# Side-chain swaps in a nanobody against an MmcQ/YjbR family protein

The target is an MmcQ/YjbR family DNA-binding protein from Streptosporangiales, or possibly one domain of it. The binding site is mostly helical and mixes acidic side chains with hydrophobic and basic ones. The binder is a 125-residue nanobody with three binding loops, CDR1 to CDR3.

Target sequence: MADGSQRDRVIAECLAKQGSVEDYPFGDEVAVFKVAGRMFALVPLGSPPASISLKCDPDLAVDLRGRYAAITAGYHLNKRHWNTIILDGSVPEEELLELIDHSYDLVVTRLTKAQRDELLP

Starting binder: QVQLQESGGGLVQPGGSLRLSCAASGFTVGNPKMGWFRQAPGKEREFVAASYQSIGFKNYADSVKGRFTISTDNAKNTVYLQMNSLNSGDTAVYYCAAKERGIFFTGDDHGIQYWGQGTQVTVSS

Co-folded model of the target and the binder:
């Protein structure tokens, strides 16, 4: 499937995360996904190419940028902790979904135990 | 039936090393998310390390970074924890943990689908 299909898939995955809320703090052309008020994903909704920005361990972020031309430092985000991924099919779906999990886990790990307990269904 | 079986615990002097193993079976996915937790007497179970195999990422608790290494042998469905420079604060029962899908909460044990029986690590002079 084309990159538009990947955008829909990553949006669905972001929304499926426990406690995830969709917000538009930068205007209606960029979807931001948050847990407990903290961003873990950012998805531009405008013209191609489709992309997603995700929080990432700094060492992994550098490694991923070396492995994939589609992965670069976070656009208008902290470049040490964020990557932007072009959804052109070059990053496999399984890896994309696991990178979303990774970003979510990095945010959740910084929450208090009480906040994490509230995320349980 | 998913089963996790830990081994390799024991008594070790401060500064010593141990290698824990966790043999996994019964998973329907090829690369389940796997990790290690530990529990010291009278304390809550805490995260130690996790492996995100498809992206090649390994996550560690701050207290073990640089001393512990998680690794895998996919042919044997086994995850390992190499523990170096052990100190008394590392004394605990160590549990293998796994999930087939979804989120691996790296700050606590909520949402873990499968646990091993545990293996005791004791660091004493």
């Amino acid at each position: 499937m084309a990159d538009g299909s990947q955008r829909d898939r990553v949006i669905a995955e972001c929304l499926a995360k426990q406690g995830s809320v969709e917000d538009y703090p930068f205007g209606d052309e960029v979807a931001v996904f948050k847990v407990a008020g903290r961003m873990f994903a950012l998805v531009p909704l405008g013209s191609p190419p489709a992309s997603i920005s995700l929080k990432c361990d700094p060492d992994l972020a550098v490694d991923l940028r070396g492995r994939y031309a589609a992965i670069t430092a976070g656009y208008h985000l902290n470049k040490r902790h964020w990557n932007t991924i072009i959804l052109d099919g070059s990053v496999p779906e399984e890896e994309l979904l696991e990178l979303i999990d990774h970003s979510y886990d990095l945010v959740v790990t910084r929450l208090t135990k009480a906040q994490r307990d509230e995320l349980l269904p | 039936q998913v089963q996790l079986q830990e081994s390799g615990g024991g008594l070790v002097q401060p500064g010593g090393s141990l290698r824990l193993s966790c043999a996994a079976s019964g998973f329907t996915v090829g690369n389940p998310k796997m990790g290690w937790f530990r529990q010291a007497p009278g304390k809550e179970r805490e995260f130690v390390a996790a492996s995100y195999q498809s992206i090649g990422f390994k996550n560690y608790a701050d207290s073990v970074k640089g001393r512990f290494t998680i690794s895998t042998d996919n042919a044997k469905n086994t995850v390992y924890l190499q523990m170096n420079s052990l100190n008394s604060g590392d004394t605990a029962v160590y549990y293998c943990a796994a999930k087939e899908r979804g989120i691996f909460f790296t700050g606590d044990d909520h949402g873990i689908q499968y646990w091993g029986q545990g293996t005791q690590v004791t660091v004493s002079s």

All structures and binding effects are computed, and none is measured. Numbering is sequential along each chain, not by an antibody scheme. Each mutant is built from and compared with the template, the best design so far.

## 1. Y52S+S54L

In the starting binder, Y52 rests against target E98 and hydrogen-bonds to target D105, while S54 contacts target E94 and hydrogen-bonds to E98. The mutant is predicted to outperform the starting design and becomes the template.

S52 now hydrogen-bonds to target E98, and L54 lies across target E94, E95 and E98. Leucine may suit the nonpolar stems of these glutamates, although neither swap is tested alone. Nearby, binder K33 loses its salt bridge to target D101.

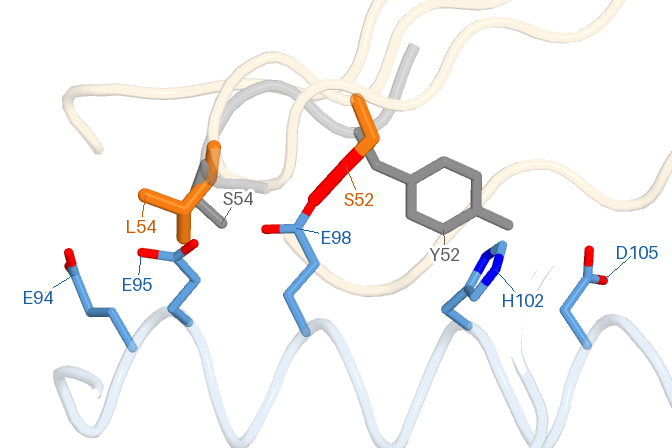
Y52S+S54L near target E94, E95, E98 and D105, with old side chains gray, new ones orange and target residues blue. These views use one predicted model apiece and draw its polar contacts as dashes; some don't hold up in repeat predictions, and the text doesn't count them.

## 2. K33R+Q53R

Binder K33, in CDR1, forms a salt bridge with target E98, while Q53, in CDR2, has no stable contact. With these swaps, affinity is expected to increase, and both are carried forward.

R33 pairs with target D105, and binder R53, L54 and I55 gain backbone hydrogen bonds to target E98. Arginine's reach and positive charge plausibly suit this acidic helix.

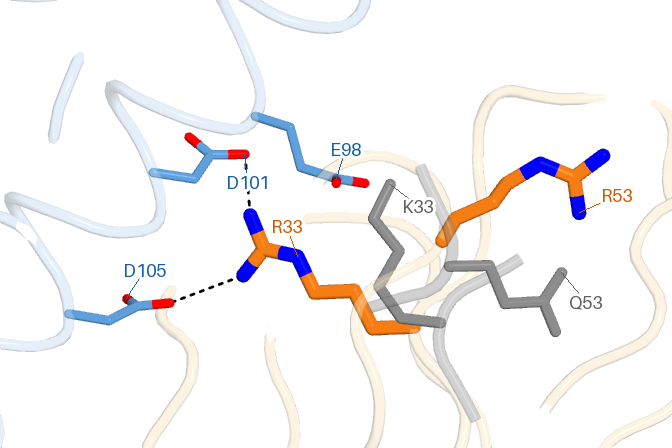
K33R+Q53R beside target E98, D101 and D105.

## 3. T28E+G30K+P32R+F105I

Binder T28, G30 and P32, in CDR1, make no lasting contact, while F105, in CDR3, leans on target V108 and R116. Together the swaps raise predicted affinity, and the mutant becomes the template.

I105 keeps only the contact with target R116, and the new CDR1 residues remain unengaged. The contacts do not explain the gain, though added net positive charge might help near an acidic surface.

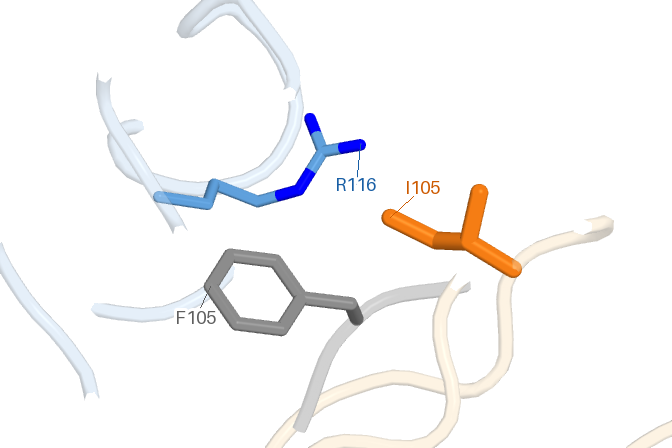
F105I beside target R116, with the previous binder overlaid on the new pose.

## 4. G56S+I103F

Binder G56 grazes target L60 and R67, and I103, in CDR3, sits against target D105. With both swapped, the model gives a much weaker binder, so the template stands.

S56 finds no stable partner, while F103 adds a backbone hydrogen bond to target D105. Polar links from binder I55, D108 and H110 to target R67, R116 and D117, respectively, disappear, suggesting that both loops are disturbed.

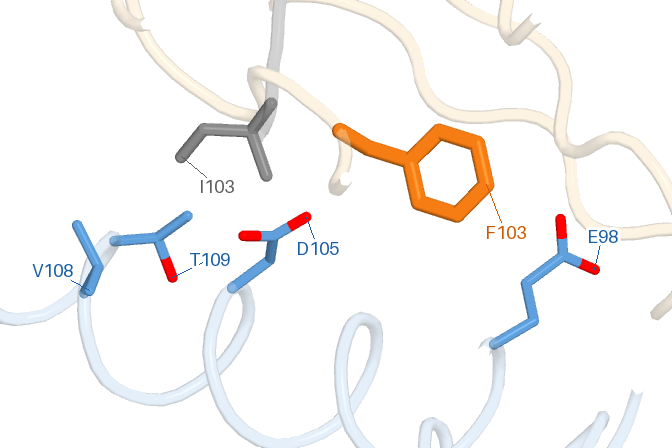
I103F among target E98, D105, V108 and T109.

## 5. S52D+R53Q+G56I+G102P

In the template, R53 has a salt bridge to target E94 and a backbone hydrogen bond to E98. Binder S52 brushes target E98, G56 target L60 and R67, and G102 target D105. Once mutated, the nanobody is predicted to bind far more loosely, and the swaps are dropped.

No reliable binding arrangement emerges. Losing a positive charge and adding a negative one beside glutamates may be costly, as may restricting two flexible glycine positions.

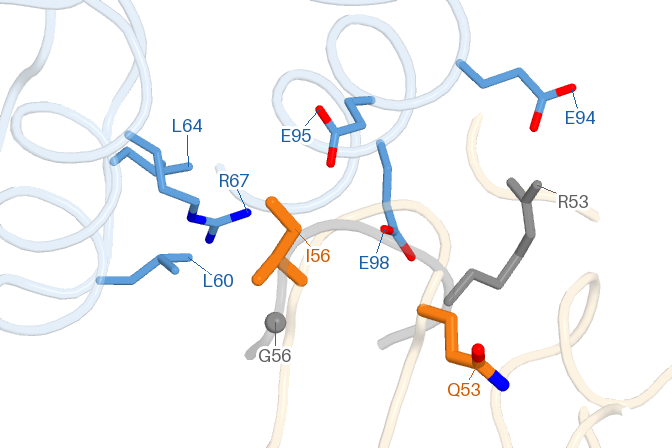
R53Q and G56I overlaid on the template's pose, near target L60, R67, E94 and E98.

## 6. R33K+L54F+F57L+D108I

Binder R33 pairs with target D101 and D105, and binder D108 with target R116. L54 covers target E94 and E95, while F57 meets target D57, L60 and H102. This mutant loses heavily in predicted binding and is set aside.

K33 and I108 form no salt bridges, F54 trades packing against target E95 for E98, and L57 no longer reaches target D57. Lost charge pairing probably contributes, but no swap can be singled out.

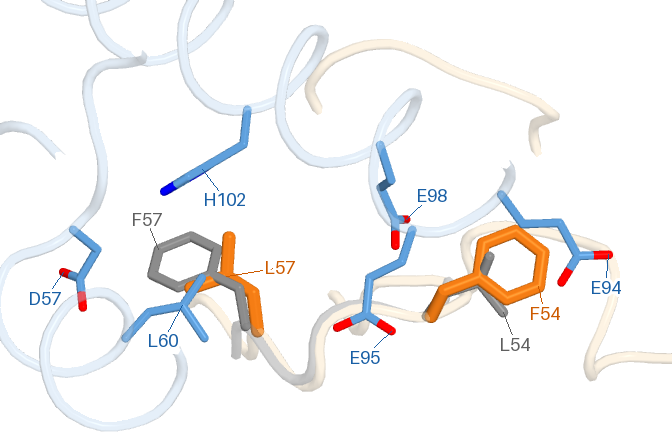
L54F and F57L with target D57, L60, E94, E98 and H102.

## 7. S52H+I55L

Binder S52 lightly touches target E98. I55 nestles among target L60, E95, E98, L99 and H102, with backbone hydrogen bonds to R67 and E98. In predicted binding, the mutant falls far short of the template, which is retained.

H52 has no stable contact, and L55 loses target L60, H102 and the hydrogen bond to E98. Isoleucine branches closer to the backbone than leucine, a shape that may fit this patch better.

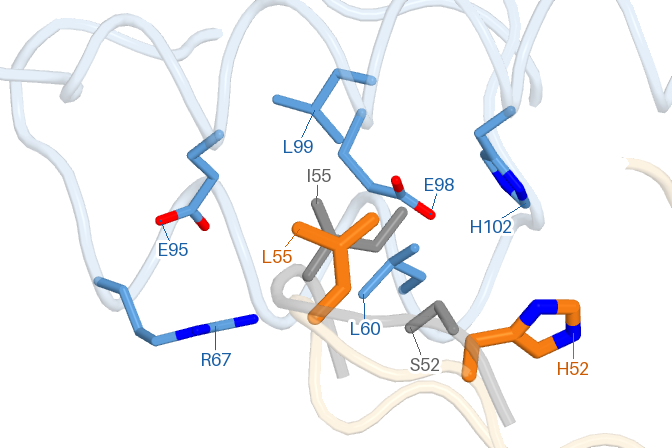
S52H+I55L near target L60, R67, E98, L99 and H102.

## 8. I55L+G56S+F57L+R101Q

Binder I55, G56 and F57 gather around target L60. Binder R101, in CDR3, forms salt bridges with target E13 and D101, close to the like-charged target K17. With these swaps, affinity is expected to drop sharply, and none is kept.

The mutant cannot be placed with confidence. Reshaping the hydrophobic part of CDR2 while removing a charged CDR3 anchor may weaken both attachments at once.

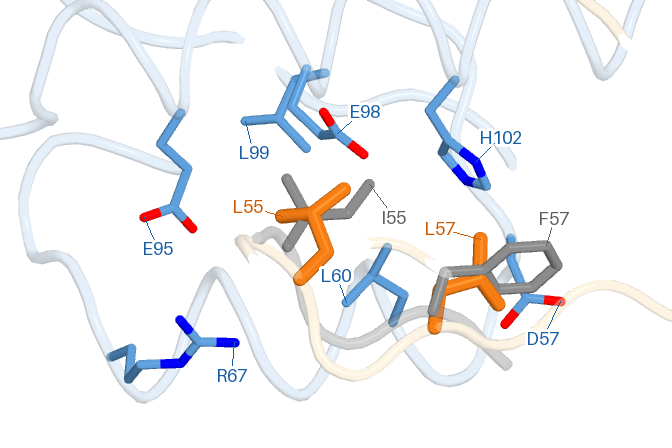
I55L and F57L with target D57, L60, L99 and H102.

## 9. G102K+H110I

In the binder's CDR3, G102 skims target D105, while H110 hydrogen-bonds to target D117 and rests against D117 and L120. The swaps greatly lower predicted affinity, leaving the template unchanged.

K102 finds no lasting partner despite the nearby acid, and I110 retains only target L120. Isoleucine cannot replace histidine's side-chain hydrogen bonding, and lysine may constrain the loop.

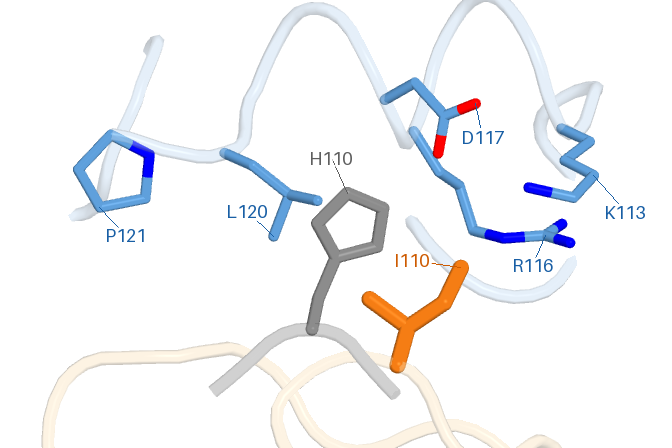
H110I near target R116, D117 and L120.

## 10. R53Q+L54F+G102V+G107M

Binder R53 and L54 engage target E94, E95 and E98, while binder G102 and G107 graze target D105 and K113, respectively. The swaps yield a far weaker binder in the model and are discarded.

Its position on the target is uncertain. Glutamine cannot keep the salt bridge to target E94, and larger residues in place of the glycines may distort CDR3.

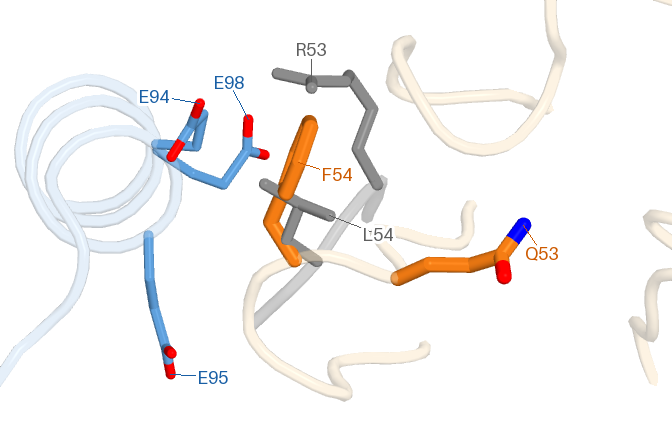
R53Q and L54F beside target E94, E95 and E98.

## 11. S52D+R53E+L54S+F57T

Binder S52, R53 and L54 face the target's E94, E95 and E98 cluster, and F57 lies against target D57, L60 and H102. Once these are replaced, predicted binding is much looser, so the template stays.

No dependable complex is obtained. The new carboxylates probably repel the glutamates, while serine and threonine offer less nonpolar surface.

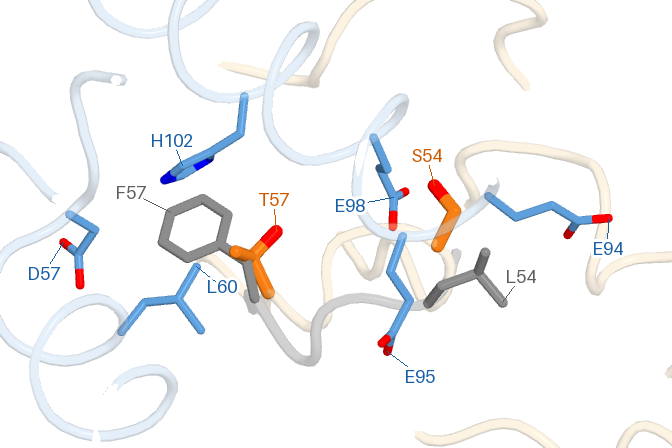
L54S and F57T overlaid on the template's pose, near target L60, E94, E95 and H102.

## 12. L54G+G107S

Binder L54 lies over target E94 and E95 with a backbone hydrogen bond to E98, and binder G107 just reaches target K113. The pair loses by a wide margin in computed binding and is not kept.

The model settles on no clear pose. Glycine removes leucine's packing surface and may loosen CDR2, although G107S could also contribute.

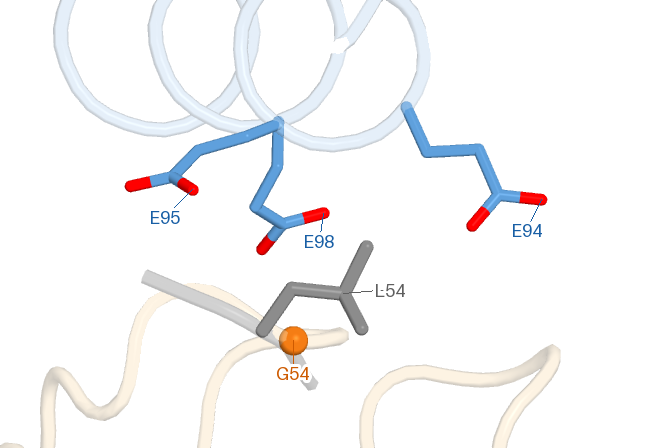
L54G beside target E94, E95 and E98.

## 13. R53E+L54G+I55L+I103E

Binder R53, L54 and I55 each make a backbone hydrogen bond with target E98, and binder I103 contacts target D105. The mutant is predicted to underperform the template severely and is dropped.

Its contacts cannot be assigned reliably. Both new glutamates replace residues that face target acids, so repulsion plausibly compounds a loss of CDR2 packing.

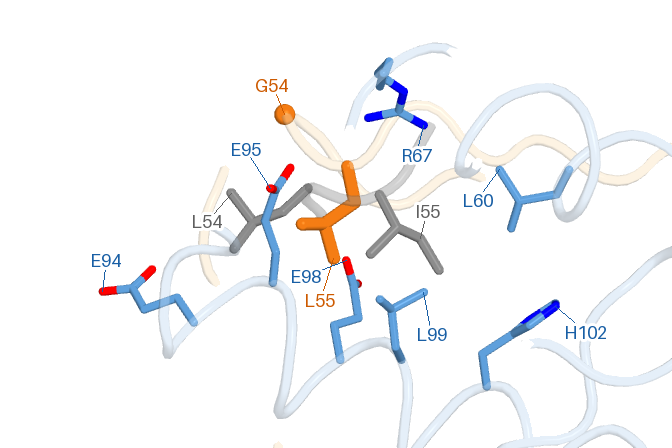
L54G and I55L overlaid on the template's pose, near target L60, E95, E98 and L99.

## 14. R33I+S52F+R53G+G107F

Binder R33 forms salt bridges with target D101 and D105, as R53 does with target E94. Binder S52 and G107 lightly touch target E98 and K113, respectively. With these swaps, affinity is expected to fall steeply, and the template is retained.

The binder shifts, with F52 against target E98 and H102, and F107 against target V108, T109 and R116. I33 and G53 make only glancing contacts. The added aromatic packing apparently cannot offset the lost salt bridges.

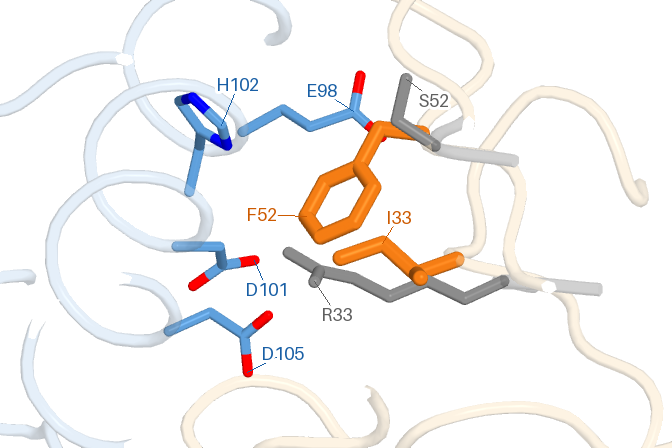
R33I and S52F near target E98, D101, H102 and D105.

## 15. R53N+G107V

Binder R53 links to target E94 and E98, and binder G107 skims target K113. The swaps lower predicted affinity and are not carried forward.

V107 gains packing against target T109 and R116, but N53 has no stable contact, and binder L54 and I55 lose their backbone hydrogen bonds to target E98. Those bonds appear alongside R53 in mutant 2, suggesting that this arginine helps seat CDR2.

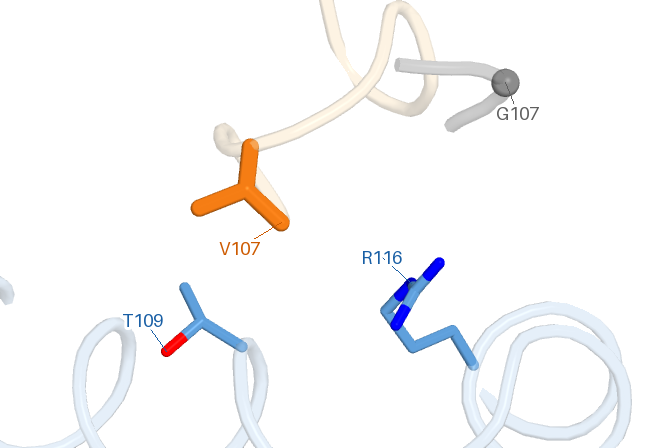
G107V near target T109 and R116, with the template overlaid on the new pose.

## 16. L54H+I103L

Binder L54 rests on target E94 and E95, and binder I103 on target D105. With both swapped, the nanobody ends up a much weaker predicted binder, and the template stands.

H54 adds packing against target E98, and L103 gains target H102 and a backbone hydrogen bond to D105. Binder R53 moves its salt bridge from target E94 to E98. These contacts do not account for the large decline.

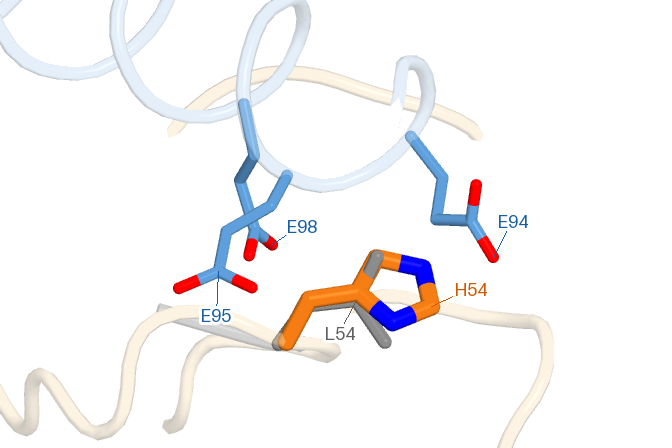
L54H beside target E94, E95 and E98.

## The final design

The best design is mutant 3, which carries T28E+G30K+P32R+K33R+Y52S+Q53R+S54L+F105I relative to the start. It is predicted to bind far better than the starting nanobody, with moderate confidence in the modelled interface.

Final binder: QVQLQESGGGLVQPGGSLRLSCAASGFEVKNRRMGWFRQAPGKEREFVAASSRLIGFKNYADSVKGRFTISTDNAKNTVYLQMNSLNSGDTAVYYCAAKERGIFITGDDHGIQYWGQGTQVTVSS

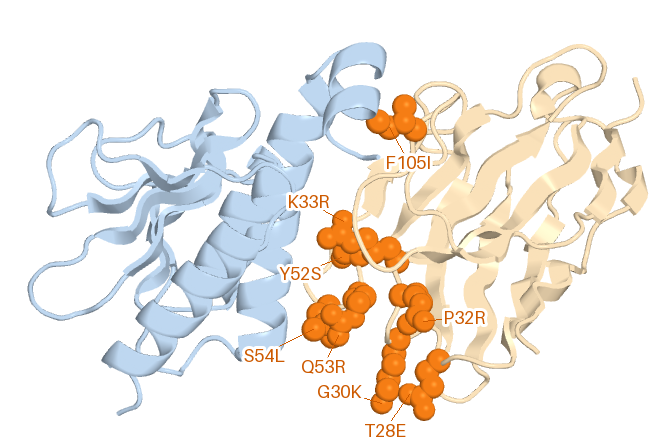
The final complex, with the target pale blue, the binder pale orange and side chains that differ from the start as orange spheres.

## What the target wants from a binder

The predictions favor a hydrophobic CDR2 supported by positive charge. Binder L54 covers the stems of target E94 and E95, I55 fits among target L60, L99 and H102, and aromatic F57 extends to target D57. Binder residues 53 to 55 also hold target E98 through backbone hydrogen bonds, with a small serine at 52 alongside. Arginines meet the acids: R33 at target D101 and D105, R53 at target E94, and R101 at target E13 and D101.

Near the target's C-terminus, the favored design places hydrophobic I105 and acidic D108 against target R116, and hydrogen-bonding H110 against target D117 and L120.

The predictions disfavor mutants that add acids at binder positions 52, 53 or 103, remove the interface arginines, reshape L54, I55, F57 or I103, or replace the glycines at 56, 102 or 107. Every swap is tested in combination, so these preferences for individual positions remain inferences.